Q: The target is a bacterial acylphosphatase: MLALRFTIQGRVQGVGFRYFVLHHARQLGVKGFVKNLPDGSVLVEAVGNEESVYSLMDLCRQGPPRARITGFLVNDALYTDYEDFIIK

The starting nanobody, numbered sequentially along its chain, is: QVQLVESGGGLVQAGGSLRLSCTASGRPISEYTNAWFRQAPGKEREFLATVFADDDSTYYMDSVKGRFTISRDKGKNTVYLQMDSLKPEDTAVYYCTARSAAELIKIYWGQGTQVTVSS

A: Every structure and effect on binding here comes from computation, not experiment.

Q: What do the nanobody changes F52Y and R99D do?

A: In CDR2, F52 rests against target R61; in CDR3, R99 contacts target S55 and forms a salt bridge with D58. Predicted binding is reduced, and the variant cannot be placed reliably. Aspartate probably repels D58, which arginine attracted.

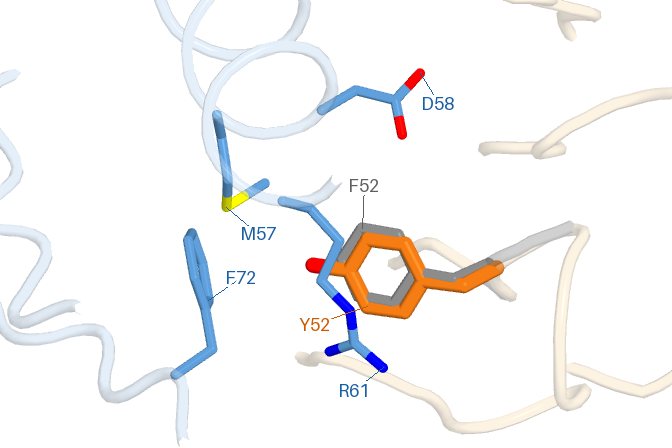
F52Y is overlaid on the parent's pose near target D58 and R61, with the old side chain gray, the new orange and target residues blue. These views use one predicted model apiece and draw its polar contacts as dashes; the text counts only contacts that most of the models share.

Q: And F52Y with D55H and R99L?

A: Besides the F52 and R99 contacts, this alters CDR2 D55, which pairs with target R61. The variant is expected to be a much weaker binder. Its position is uncertain, but giving up both salt bridges is a plausible cause.

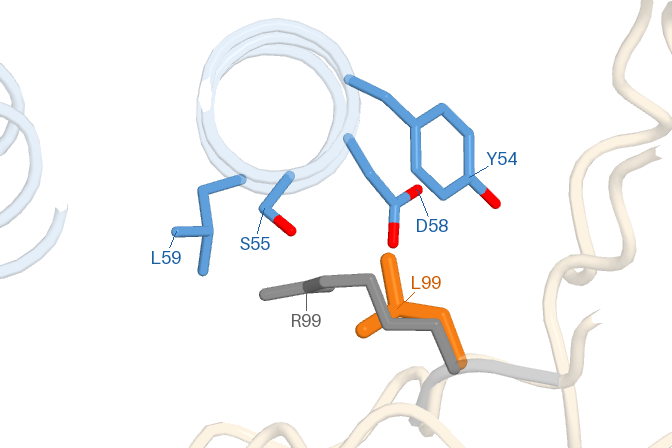
R99L is overlaid on the parent's pose near target S55 and D58.

Q: What about N34M, R99L and L104P?

A: N34 in CDR1 grazes target Y54, R99 pairs with D58, and L104 in CDR3 lies against target H24 and L59. The set is computed to be highly unfavorable, with no dependable pose. Leucine cannot supply the charge, and proline may distort the loop.

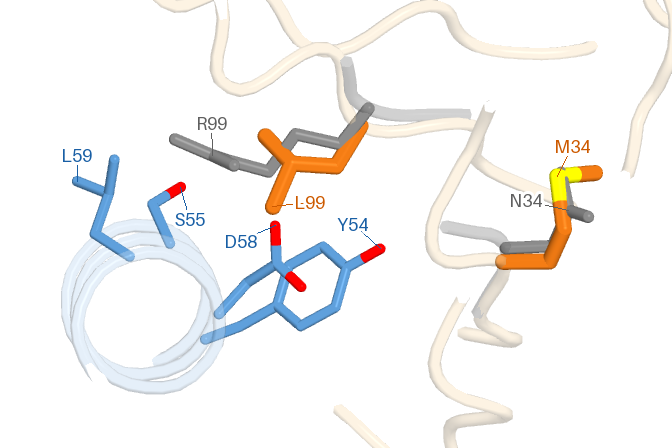
R99L and N34M appear with target Y54 and D58.

Q: How do F52L and R99T fare?

A: They replace the ring beside target R61 and the partner of target D58. Predicted binding is sharply reduced. The arrangement is unresolved; threonine is probably too short, as well as uncharged, to stand in for arginine.

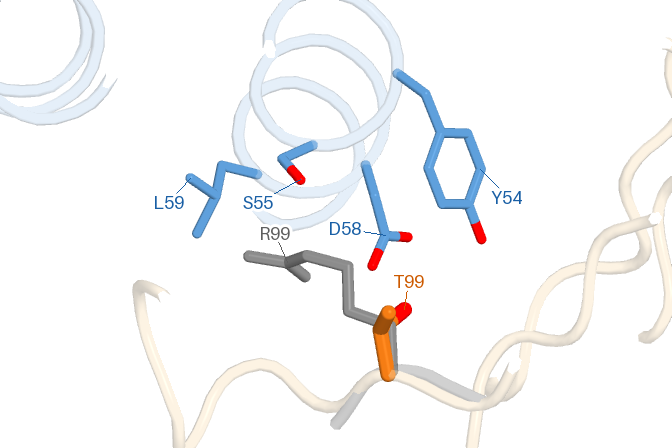
R99T is overlaid on the parent's pose near target S55 and D58.

Q: What happens with A101D and I107R in CDR3?

A: A101 just reaches target Q62, and I107 brushes target E51, Y54 and S55. The pair is predicted to be very damaging and leaves the docking uncertain. Such light contacts explain little, though both new charges may be costly to bury.

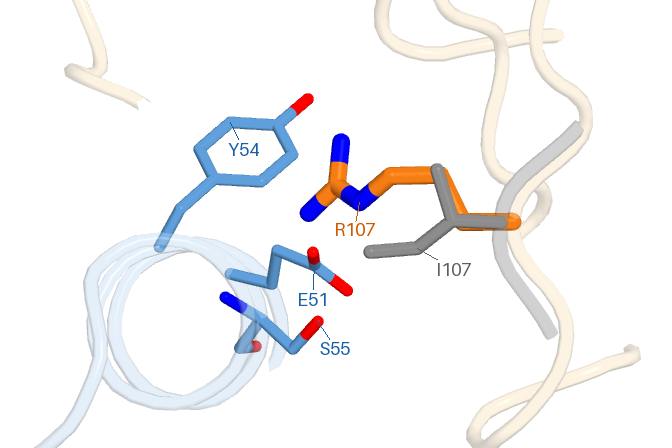
I107R is overlaid on the parent's pose near target E51, Y54 and S55.

Q: And R99Y with L104R?

A: R99 pairs with target D58, while L104 meets target H24 and L59. This is predicted to be very harmful, and no trustworthy complex emerges. An arginine at 104 apparently cannot compensate for the one removed, and may suit its partly nonpolar surroundings poorly.

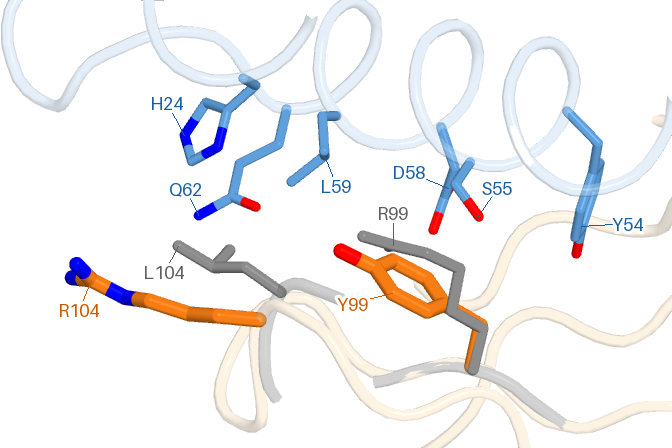
R99Y and L104R are overlaid on the parent's pose near target H24, D58 and L59.

Q: What about D55Y, T97W and I107D?

A: D55 pairs with target R61; T97 in CDR3 and I107 both skim target Y54. A far weaker binder is expected, with its placement in doubt. The salt bridge cannot survive, tryptophan may crowd Y54, and aspartate may repel target E51.

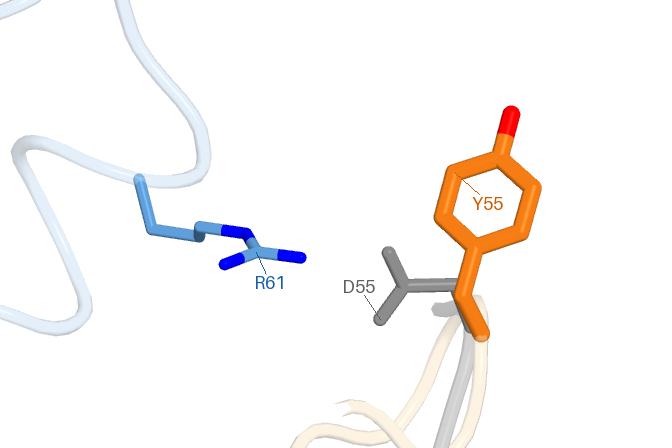
D55Y is overlaid on the parent's pose near target R61.

Q: How do T97A and R99E compare with the parent?

A: T97 lies at the edge of target Y54, and R99 pairs with D58. Predicted binding is reduced. There is no reliable structure, but glutamate would again set one acid against another.

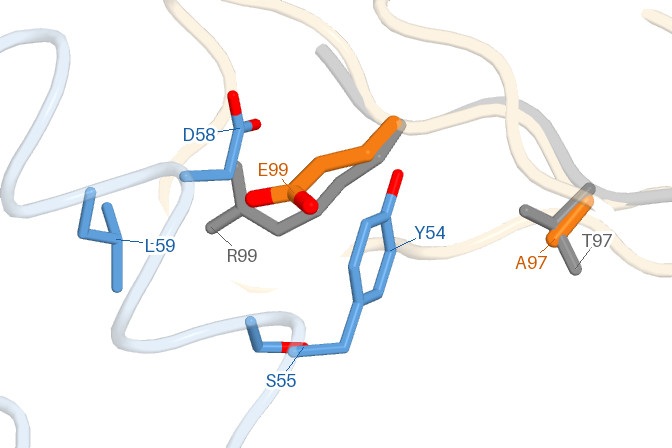
R99E and T97A are overlaid on the parent's pose near target Y54 and D58.

Q: And F52H with S57D, both in CDR2?

A: F52 leans on target R61, and S57 hydrogen-bonds to it. The pair is computed to be strongly unfavorable, without a settled pose. An extra acid near R61 is evidently no guarantee of a gain; histidine may offer a poorer packing surface than phenylalanine.

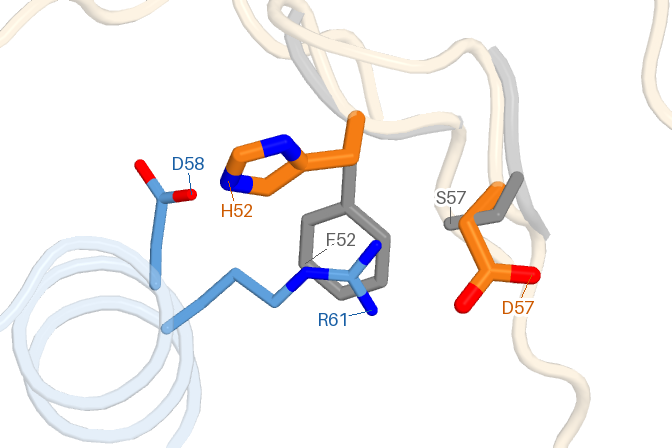
F52H and S57D are overlaid on the parent's pose near target D58 and R61.

Q: What do D54A and A101P do?

A: D54 in CDR2 only grazes target R61, as A101 does target Q62. Predicted binding is greatly improved, and this variant becomes the parent. A54 now sits against R61 and P101 against Q62, although the nanobody's S57 loses its hydrogen bond. Proline may stiffen CDR3, and alanine may fit closer without a charge to bury, but their contributions cannot be separated.

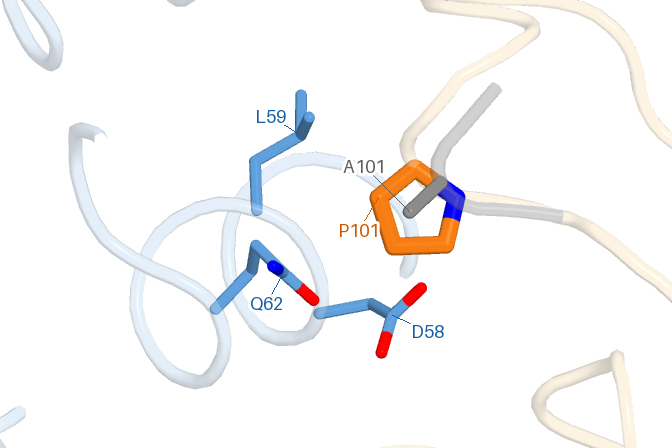
A101P appears with target D58, L59 and Q62.

Q: From that parent, what about F52Y, P101Y and L104I?

A: F52 now touches target M57, D58 and R61, P101 meets Q62, and L104 meets H24. The set is predicted to be severely damaging, leaving the binding geometry unclear. The added hydroxyl at 52 may fit badly, or the loop may need its proline.

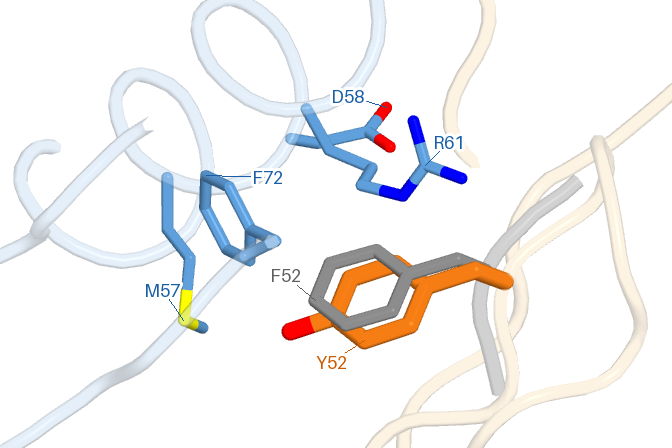
F52Y is overlaid on the parent's pose near target M57, D58 and R61.

Q: And T50V, A54F and I107P?

A: T50 in CDR2 and I107 both contact target Y54, while the nanobody's A54 contacts R61. Predicted binding is heavily reduced, and the pose is indeterminate. Phenylalanine may be too large beside R61, and proline could disrupt the base of CDR3.

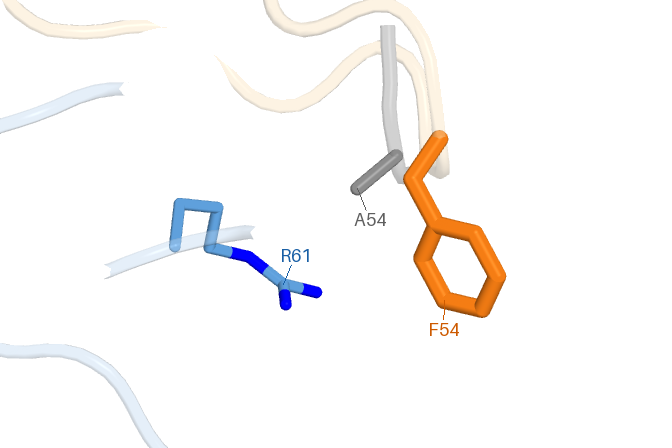
A54F is overlaid on the parent's pose near target R61.

Q: How do A35V, L104M and I105F fare?

A: A35 in CDR1 touches target Y54, L104 touches H24, and I105 in CDR3 touches L28. The variant is expected to be a much weaker binder. All three contacts persist and F105 adds target Q27, but the nanobody's T33 loses Y54 and its F37 loses E50 and E51. Framework and CDR2 residues reach target L4, L73 and N75 instead, suggesting that added bulk shifts the nanobody.

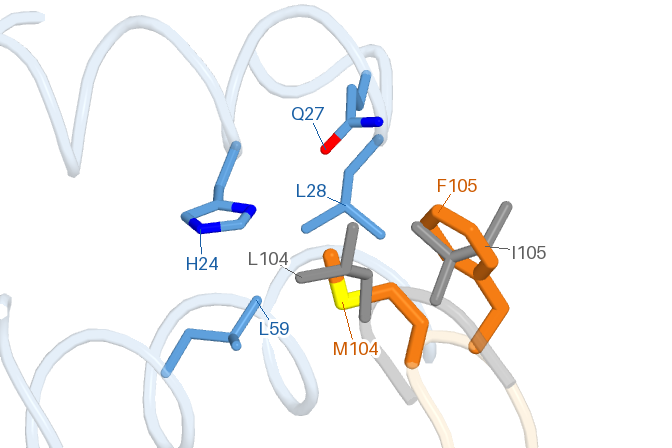
L104M and I105F appear with target H24, Q27 and L28.

Q: What about T33S, T50E and I107M?

A: All three old residues contact target Y54, and T33 in CDR1 also hydrogen-bonds to target D58. The combination is predicted to be very harmful. No convincing pose is found; glutamate against the tyrosine ring is one likely problem.

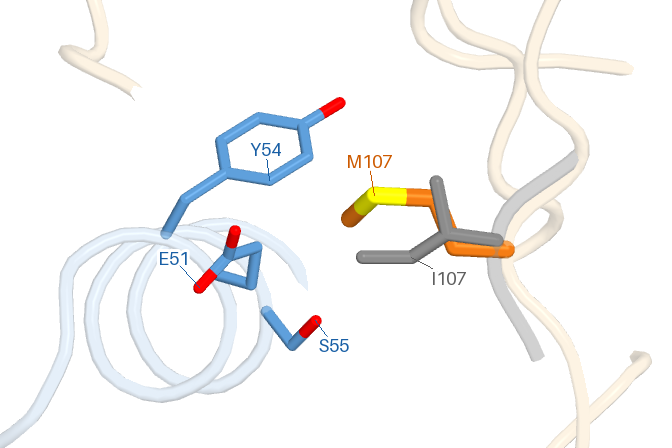
I107M is overlaid on the parent's pose near target E51, Y54 and S55.

Q: And N34M, L104V and I105L?

A: N34 skims target Y54, L104 touches H24, and I105 touches L28. These changes are predicted to be advantageous and are carried into the parent. V104 contacts target H24 and L59, and L105 spans Q27 and L28. M34 stays marginal, and I107 loses Y54. The reshaped nonpolar pair may fit these helices better, though no change is tested alone.

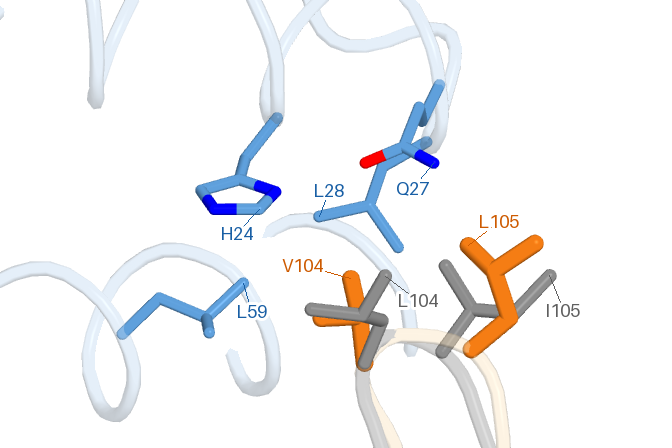
L104V and I105L appear with target H24, Q27, L28 and L59.

Q: What happens with Y59L, R99A and P101Y?

A: Y59 in CDR2 covers target M57 and V74; R99 contacts Y54 and S55 and pairs with D58; P101 meets Q62. Predicted binding is greatly reduced. The nanobody's L59 touches target F72 and V74, and Y101 reaches target F20, L59 and Q62, but A99 keeps only Y54. Framework F47 also loses its backbone hydrogen bond to target E50, and framework E44 comes near that acid. The new packing seemingly cannot repay the lost polar bonds.

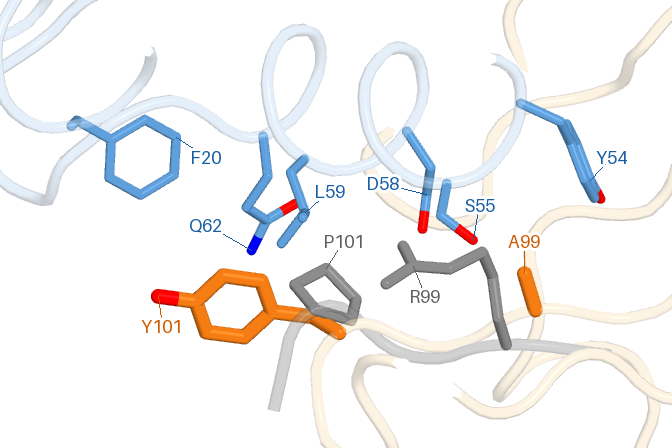
R99A and P101Y appear with target F20, Y54, D58 and Q62.

Q: And Y59E, R99L and P101G?

A: Again the old residues meet target M57 and V74, D58, and Q62, respectively. This is computed to be highly unfavorable, with no clear docking. Glutamate would face a nonpolar patch, leucine cannot form the salt bridge, and glycine may loosen the loop.

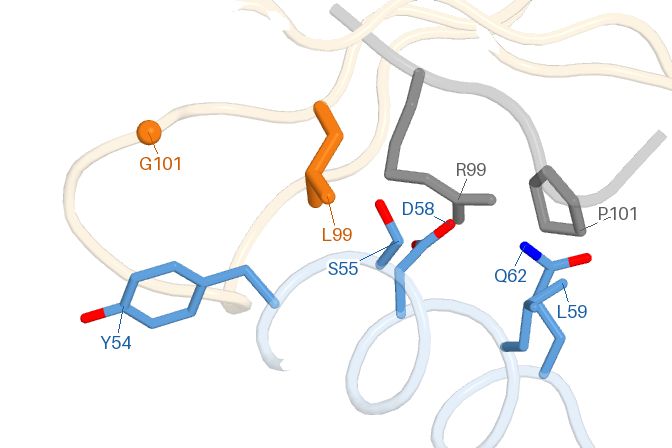
R99L and P101G appear with target D58 and Q62.

Q: What about Y59D, P101S and I107V?

A: Y59 covers target M57 and V74, P101 meets Q62, and I107 now touches E51. A much weaker binder is expected, and its orientation is uncertain. Aspartate probably suits the nonpolar patch poorly, particularly with target D76 nearby, and serine lacks proline's rigidity.

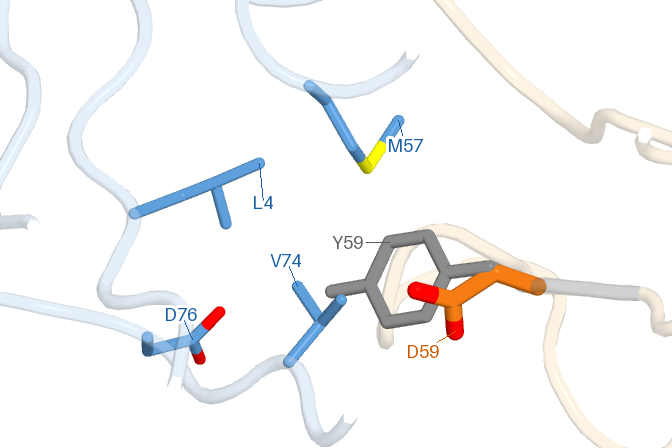
Y59D is overlaid on the parent's pose near target M57, V74 and D76.

Q: Which design is best overall?

A: The one carrying N34M, D54A, A101P, L104V and I105L, which has a confidently modelled interface and far better predicted binding than the start: QVQLVESGGGLVQAGGSLRLSCTASGRPISEYTMAWFRQAPGKEREFLATVFAADDSTYYMDSVKGRFTISRDKGKNTVYLQMDSLKPEDTAVYYCTARSPAEVLKIYWGQGTQVTVSS

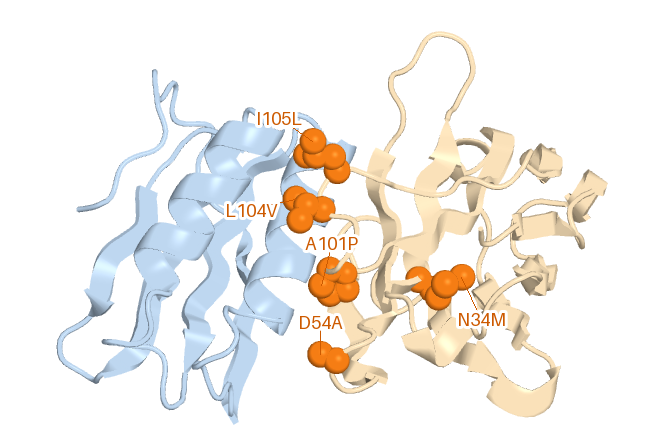
The final complex shows the target in pale blue, the nanobody in pale orange and the changed side chains as orange spheres.

Q: What does this target want from a binder?

A: The predictions favor close packing around target Y54, supplied by the nanobody's T33, A35, F37, F47 and T50. Complementary charges flank it: nanobody R99 with target D58, D55 with R61, and framework R45 with E51. Hydrogen bonds from T33 to D58 and from the F47 backbone to E50 add to these.

They also favor aromatic side chains at nanobody positions 52 and 59, both against target M57, a small alanine at 54 beside R61, and proline at 101 beside Q62. Valine at 104 and leucine at 105 suit the patch of target H24, Q27, L28 and L59.

Avoid replacing R99, placing acids against nonpolar surfaces or target D58, and enlarging snugly fitting residues just to add contacts. Every variant combines changes, so these preferences are inferences about individual positions.